The target is a MarR family transcriptional regulator from Actinomycetes. Its binding site is mostly helical, with hydrophobic patches among many charged side chains.

Target sequence: MKDVVDTSALIGYRLKRAQISLRSRMDEGLRPLGLTSPQYACLELIQRRPGASSAELARAAFVTRQTMSTLLKGLVARGLVERSERACAGRAMPTGLTAEGGDLLRRASAVVREVESRMISRLSDTQVEALGEALSRCAEALSAD

Starting minibinder, 83 residues: GPTAEEKLRAVAEAPNSFTMLEILDEFFGELDAKEAFLNQAEADGLDESNPEVRRKAEEYDQLFEIQRAAFRRFQAMPPEEEQ

This is the structural model for those sequences.
Amino acid sequence: MKDVVDTSALIGYRLKRAQISLRSRMDEGLRPLGLTSPQYACLELIQRRPGASSAELARAAFVTRQTMSTLLKGLVARGLVERSERACAGRAMPTGLTAEGGDLLRRASAVVREVESRMISRLSDTQVEALGEALSRCAEALSAD
Amino acid sequence: GPTAEEKLRAVAEAPNSFTMLEILDEFFGELDAKEAFLNQAEADGLDESNPEVRRKAEEYDQLFEIQRAAFRRFQAMPPEEEQ
């Protein structure tokens, strides 16, 4: 176990604390809709990336292709996603939301926006802008090869 | 793996907010794993009439409620290591 005193001063632990709290509130808000946070993220990503293959979705979601495949199969079985990806000679078919998937995503997005609003409710507009910029810069620094 | 009672004890006995963060992170990993099982079952056309699917769904729901309780306790803890 790390030395808790040294570790608690790290911005990384503050980020983890905020992320855990965000995940907990998202899970709580999405549960009455019958969605998990990974399922919401997948539906949202499909909407943002029309025509994306399951491989492209997996990369964007930072999960393995197998994990994305299983997630998509479940969403297809629920009638939320229409997946046309097949094992046919080199042709990837687009993944898209059904009408039911789009409706559910719209309702889920309202919940997520409410959680977002609560998360930033103690911040001024200037603080929100500075936070977003700082997080983007941190992410860029960690994603360079 | 730990029973629900063992998880609740770990939550109650966590000595600081750092340990609670580790516990909560682990619970989310477990919820994700149970979800993956349930997604595959649904893709296979199985529902809760299948005993294994029903058991996993019950375990998911129980862990979800434990996580909610743990999160409330975490929010009440002072971040002593940040002082």

The binder engages through helix 2, which runs from target Tyr13 past Ile20 to Arg78, and helix 3, which follows the target from Arg17 to Arg31. All structures and binding effects here are computed, not measured. Each mutant is built on the baseline, the best design so far, and only improvements are carried forward. Residues belong to the binder unless identified as the target's.

## Mutant 1

Phe71Asn + Glu81Trp is predicted to underperform the baseline by a wide margin. Phe71 lies across target Ser21, Ser24 and Arg25, whereas Asn71 reaches only the second serine. Trp81 adds contacts with target Ser8, Arg14 and Arg17, but these apparently cannot replace the ring's packing.

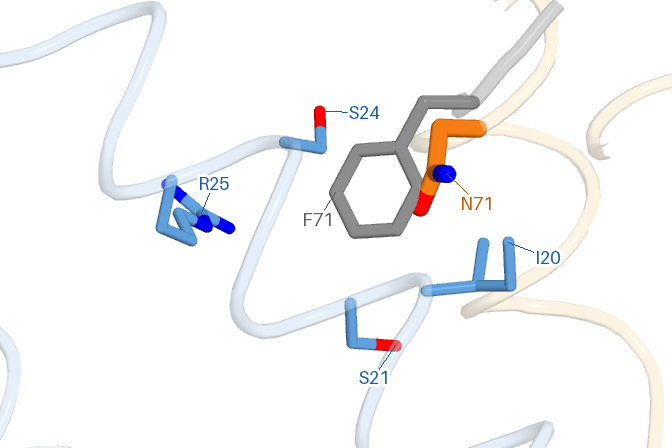
Phe71Asn (old side chain gray, new orange) beside target Ser21, Ser24 and Arg25 (blue). Throughout, dashed lines are the polar contacts of just the one model drawn; some don't hold up in repeat predictions, and the text doesn't count them.

## Mutant 2

Leu31Phe + Ala43Lys appears to strongly disfavor modelled binding. Leu31 originally grazes target Asp27, and Ala43 rests against target Lys73. The two lysines might repel, but the mutant cannot be placed reliably, so the cause is uncertain.

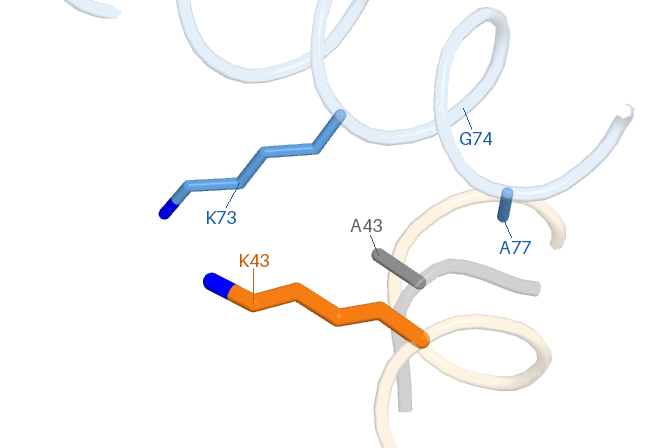
Ala43Lys with target Lys73, Gly74 and Ala77.

## Mutant 3

Once Phe64Glu + Phe74Leu is made, the predicted interaction is undermined. Leu74 still meets target Arg17. Glu64 gives up packing against target Asp27 and pairs with target Arg31, while Asp61 and Arg68 lose their salt bridges. The added charge may disrupt the existing network.

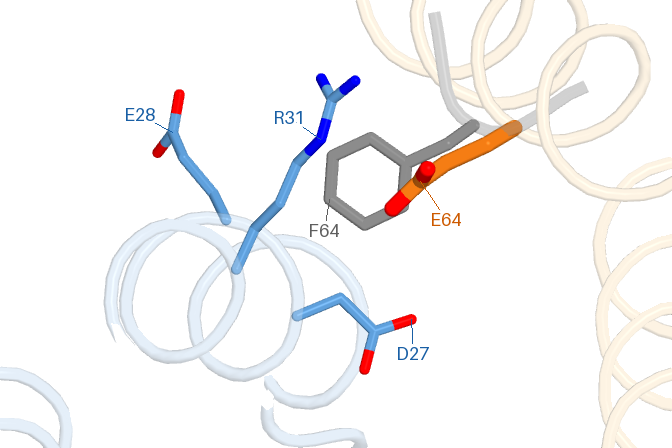
Phe64Glu near target Asp27, Glu28 and Arg31.

## Mutant 4

With Phe18Val + Asp61Tyr, computed binding deteriorates. Valine offers target Tyr13 a smaller side chain, and Tyr61 replaces a salt bridge to target Arg31 with simple packing. Either change could be responsible.

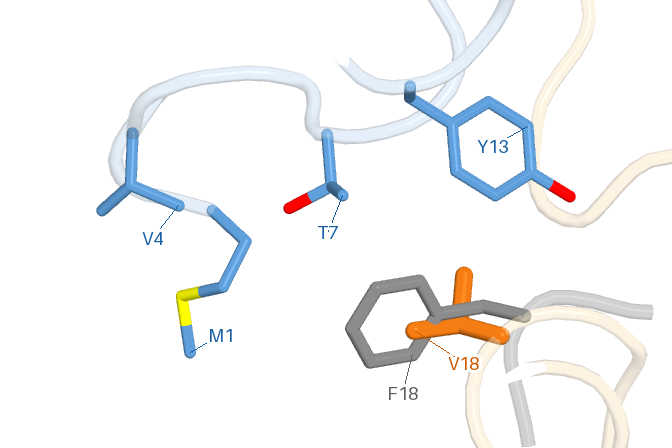
Phe18Val beside target Val4, Thr7 and Tyr13.

## Mutant 5

Ser17Pro + Phe71Asp is expected to yield a far looser binder, and no dependable bound arrangement emerges. Ser17 only brushes target Arg17, although proline could disturb the backbone there. Aspartate removes the ring covering target Ser21, Ser24 and Arg25, echoing Mutant 1.

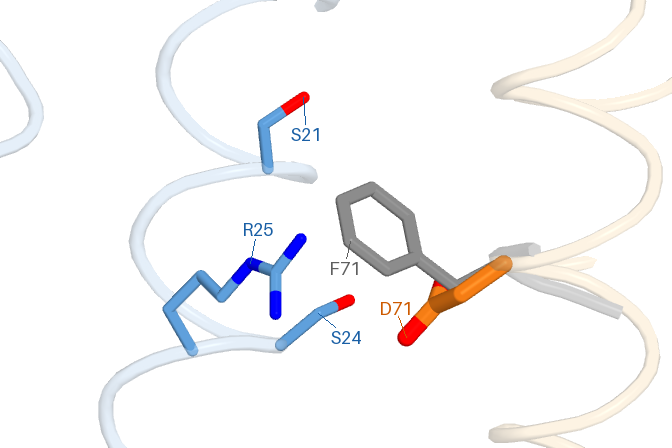
Phe71Asp, superimposed on the baseline pose, with target Ser21, Ser24 and Arg25.

## Mutant 6

Phe28Gln + Asp61Arg falls far below the baseline in predicted binding. Phe28 contacts target Ile20, Arg23 and Ser24, but glutamine keeps only the arginine, probably leaving hydrophobic surface uncovered. Arg61 also forfeits the salt bridge to target Arg31.

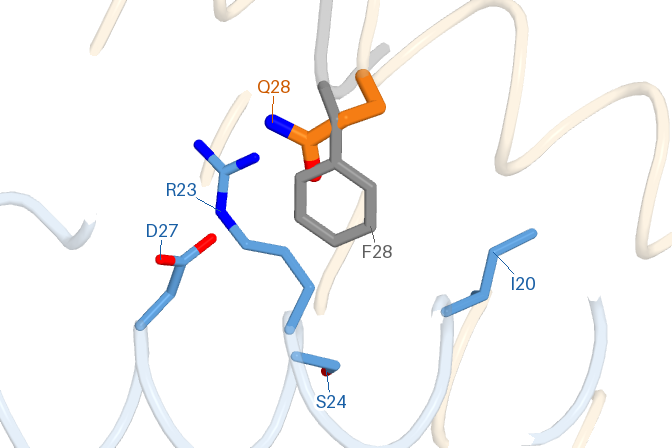
Phe28Gln facing target Ile20, Arg23 and Ser24.

## Mutant 7

Phe28His + Glu42Trp appears to favor computed binding and becomes the baseline. His28 retains packing against target Ile20 and Arg23 and hydrogen-bonds to target Ser24 in place of Gln67. A polar ring plausibly suits this mixed surface. Trp42 keeps contact with target Arg78 and exchanges target Ala77 for Gly74, so either mutation may contribute.

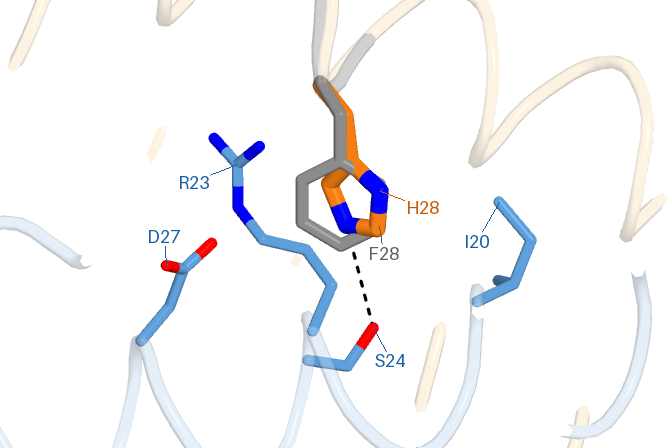
Phe28His with target Ile20, Arg23 and Ser24.

## Mutant 8

After Glu35Asp + Arg68Asn, the modelled interaction is weakened. The shorter Asp35 hydrogen-bonds to target Thr36 and Gln39 but no longer reaches target Pro38. Neutral Asn68 loses the salt bridge to target Glu28 and finds no lasting partner. Both reach and charge may matter.

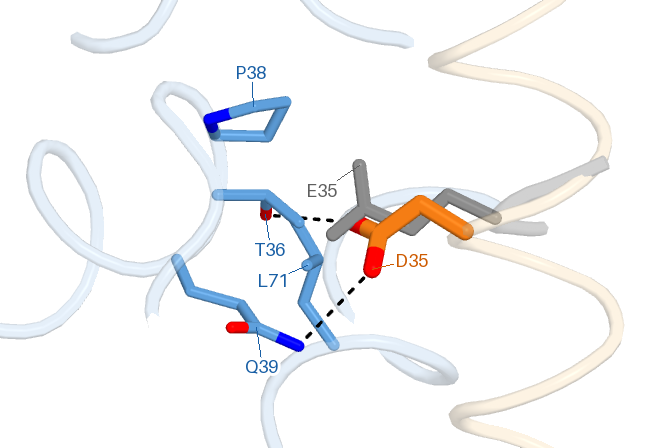
Glu35Asp near target Thr36, Pro38 and Gln39.

## Mutant 9

With Leu21Phe + Phe64Glu, predicted binding deteriorates sharply. The bulkier Phe21 trades target Arg17 for target Lys16, whose salt bridge with Glu22 disappears. Glu64 again pairs with target Arg31 while the Asp61 and Arg68 bridges break, suggesting that one new ion pair can cost others.

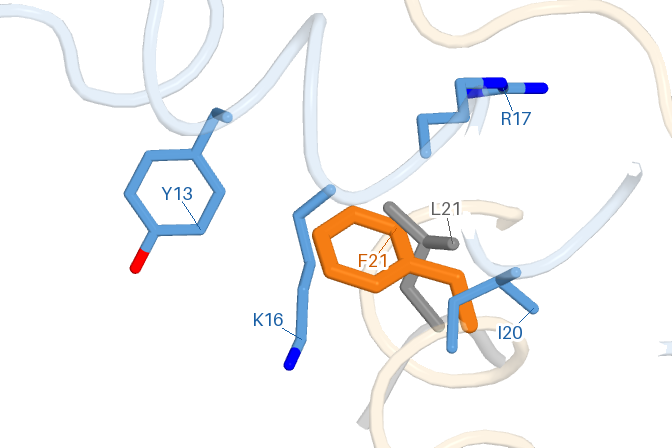
Leu21Phe among target Tyr13, Lys16, Arg17 and Ile20.

## Mutant 10

His28Gln + Arg68Gln yields a much looser predicted binder. Gln28 loses both the packing against target Ile20 and the hydrogen bond to target Ser24. Gln68 bonds to that serine but abandons target Glu28. Both mutants carrying Gln28 fare poorly, consistent with a preference for a ring.

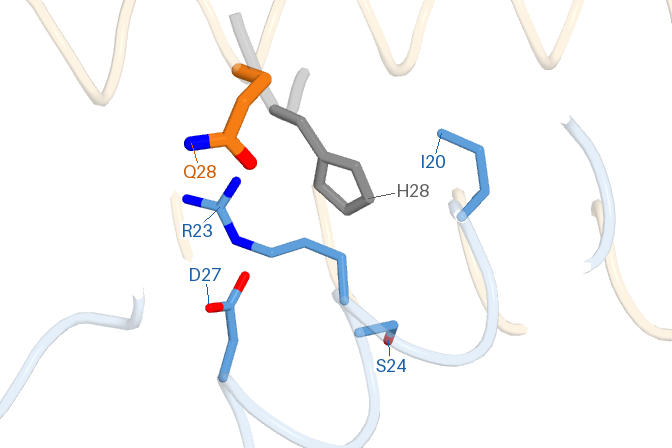
His28Gln beside target Ile20, Arg23, Ser24 and Asp27.

## Mutant 11

Glu80Asp + Glu81Ser is computed to underperform the baseline. These loop positions only skim the target near its Ser8, before and after. Elsewhere, Glu22 loses its bridge to target Lys16, but the local contacts do not explain the decline.

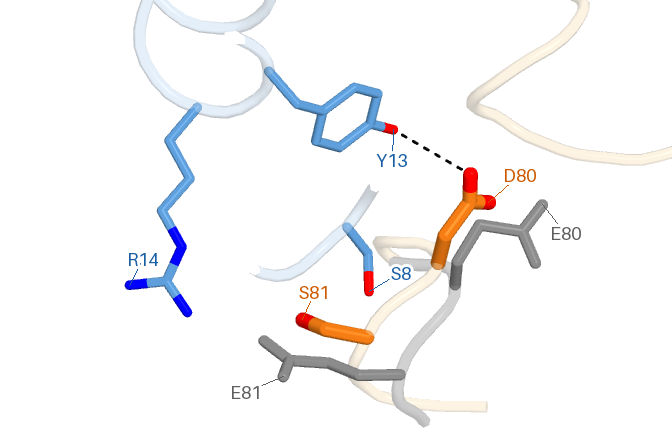
Glu80Asp + Glu81Ser near target Ser8, Tyr13 and Arg14.

## Mutant 12

Asn39Ser + Gln67Lys appears to favor modelled binding, and both mutations join the baseline. Serine preserves the contact with target Thr70. Whereas Gln67 hardly engages the target, Lys67 forms a salt bridge with its Asp27. That pairing is a likely contributor, although it is not tested alone.

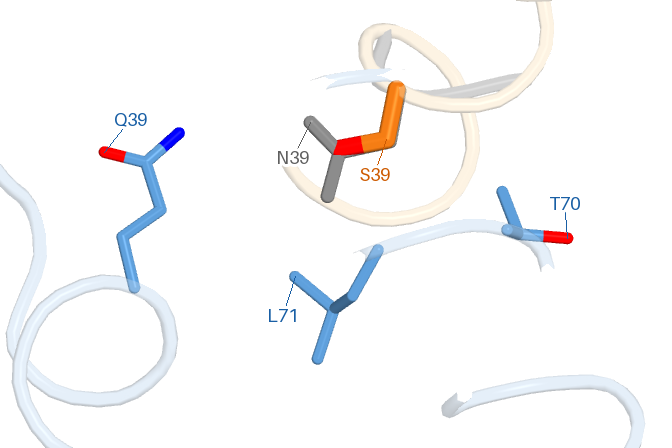
Asn39Ser with target Gln39, Thr70 and Leu71.

## Mutant 13

Once Ala36Leu + Trp42Met is made, the predicted interaction is strengthened, giving a new baseline. Ala36 scarcely reaches target Thr70, but leucine nestles against target Thr67, Thr70 and Leu71, presumably filling unused space with nonpolar surface. Flexible Met42 keeps target Arg78 and recovers target Ala77.

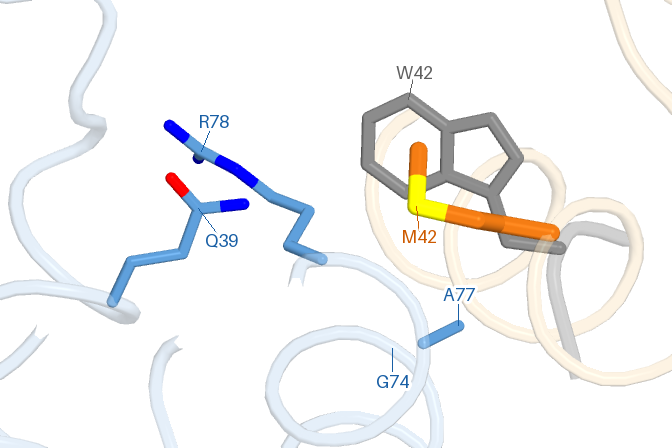
Trp42Met beside target Gly74, Ala77 and Arg78.

## Mutant 14

With Phe18Glu + Asp61Arg, computed binding holds about steady, and the baseline stays. Glu18 keeps target Tyr13 but loses target Thr7, while Arg61 gives up the bridge to target Arg31. Ser17 gains a hydrogen bond to target Arg17, which may compensate. Neither original side chain seems indispensable, which casts suspicion on Gln28 in Mutant 6.

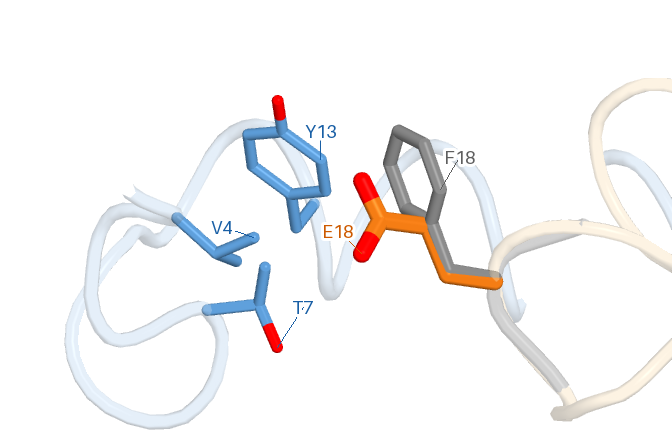
Phe18Glu near target Val4, Thr7 and Tyr13.

## Mutant 15

Phe18Val + Glu35Phe is expected to yield a looser binder. Val18 loses target Thr7, as the tolerated Glu18 does. Phe35 still contacts target Thr36, Gln39 and Leu71, but loses target Pro38 and cannot make glutamate's hydrogen bonds, a plausible cost at this partly polar patch.

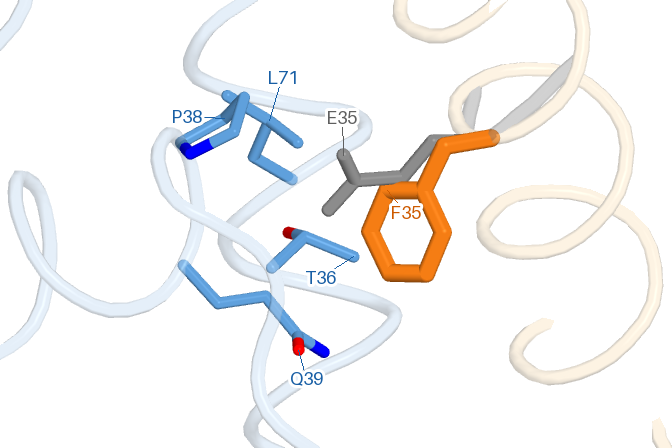
Glu35Phe among target Thr36, Pro38, Gln39 and Leu71.

## Mutant 16

Lys67Gln + Phe71Leu trails the baseline in predicted binding. Gln67 surrenders the salt bridge to target Asp27, and Leu71 keeps target Ser24 while losing target Ser21 and Arg25. Leucine is hydrophobic but apparently lacks the ring's breadth.

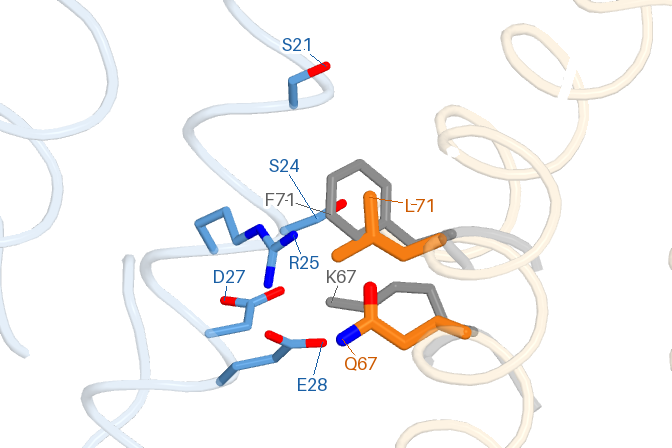
Lys67Gln + Phe71Leu with target Ser21, Ser24, Arg25 and Asp27.

## Mutant 17

Glu22Gln + His28Trp appears to greatly disfavor computed binding. Gln22 loses the salt bridge to target Lys16. Trp28 extends to target Gln19 but lacks the hydrogen bond to target Ser24, and Asp25 loses its packing against target Lys16 and Ile20. The larger ring may crowd the two helices apart.

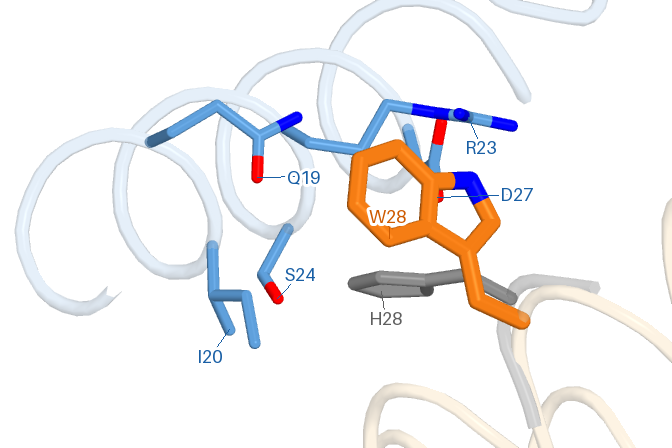
His28Trp beside target Gln19, Ile20, Arg23 and Ser24.

## What the target asks of a binder

The best design is Mutant 13, which carries Phe28His + Ala36Leu + Asn39Ser + Glu42Met + Gln67Lys and is predicted to bind far better than the starting design.

Final sequence: GPTAEEKLRAVAEAPNSFTMLEILDEFHGELDAKELFLSQAMADGLDESNPEVRRKAEEYDQLFEIKRAAFRRFQAMPPEEEQ

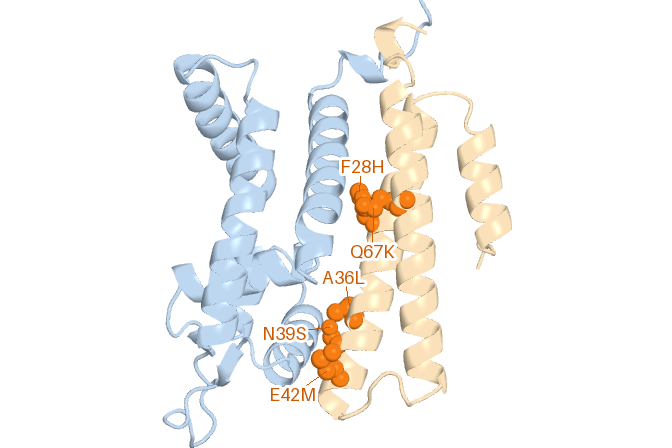
The final complex, with the target pale blue, the binder pale orange and side chains changed from the start as orange spheres.

Because the mutations come in pairs, preferences at single positions are inferences. On helix 2, the predictions favor Leu21 and a modest ring, His28, around target Ile20, with acidic Glu22, Asp25 and Asp32 facing target Lys16 and Arg23. Farther along, they favor Glu35 hydrogen-bonding to target Thr36 and Gln39, Leu36 against target Leu71, small residues at 39 and 43, and Met42 over target Ala77 and Arg78.

On helix 3, they favor aromatic Phe64 and Phe71, with basic Lys67 and Arg68 opposite target Asp27 and Glu28. Positions 18 and 61 seem to allow some variation. The predictions argue against glutamine or tryptophan at 28, a shorter or nonpolar residue at 35, an acid at 64, neutral residues at 67 or 68, and removing the ring at 71.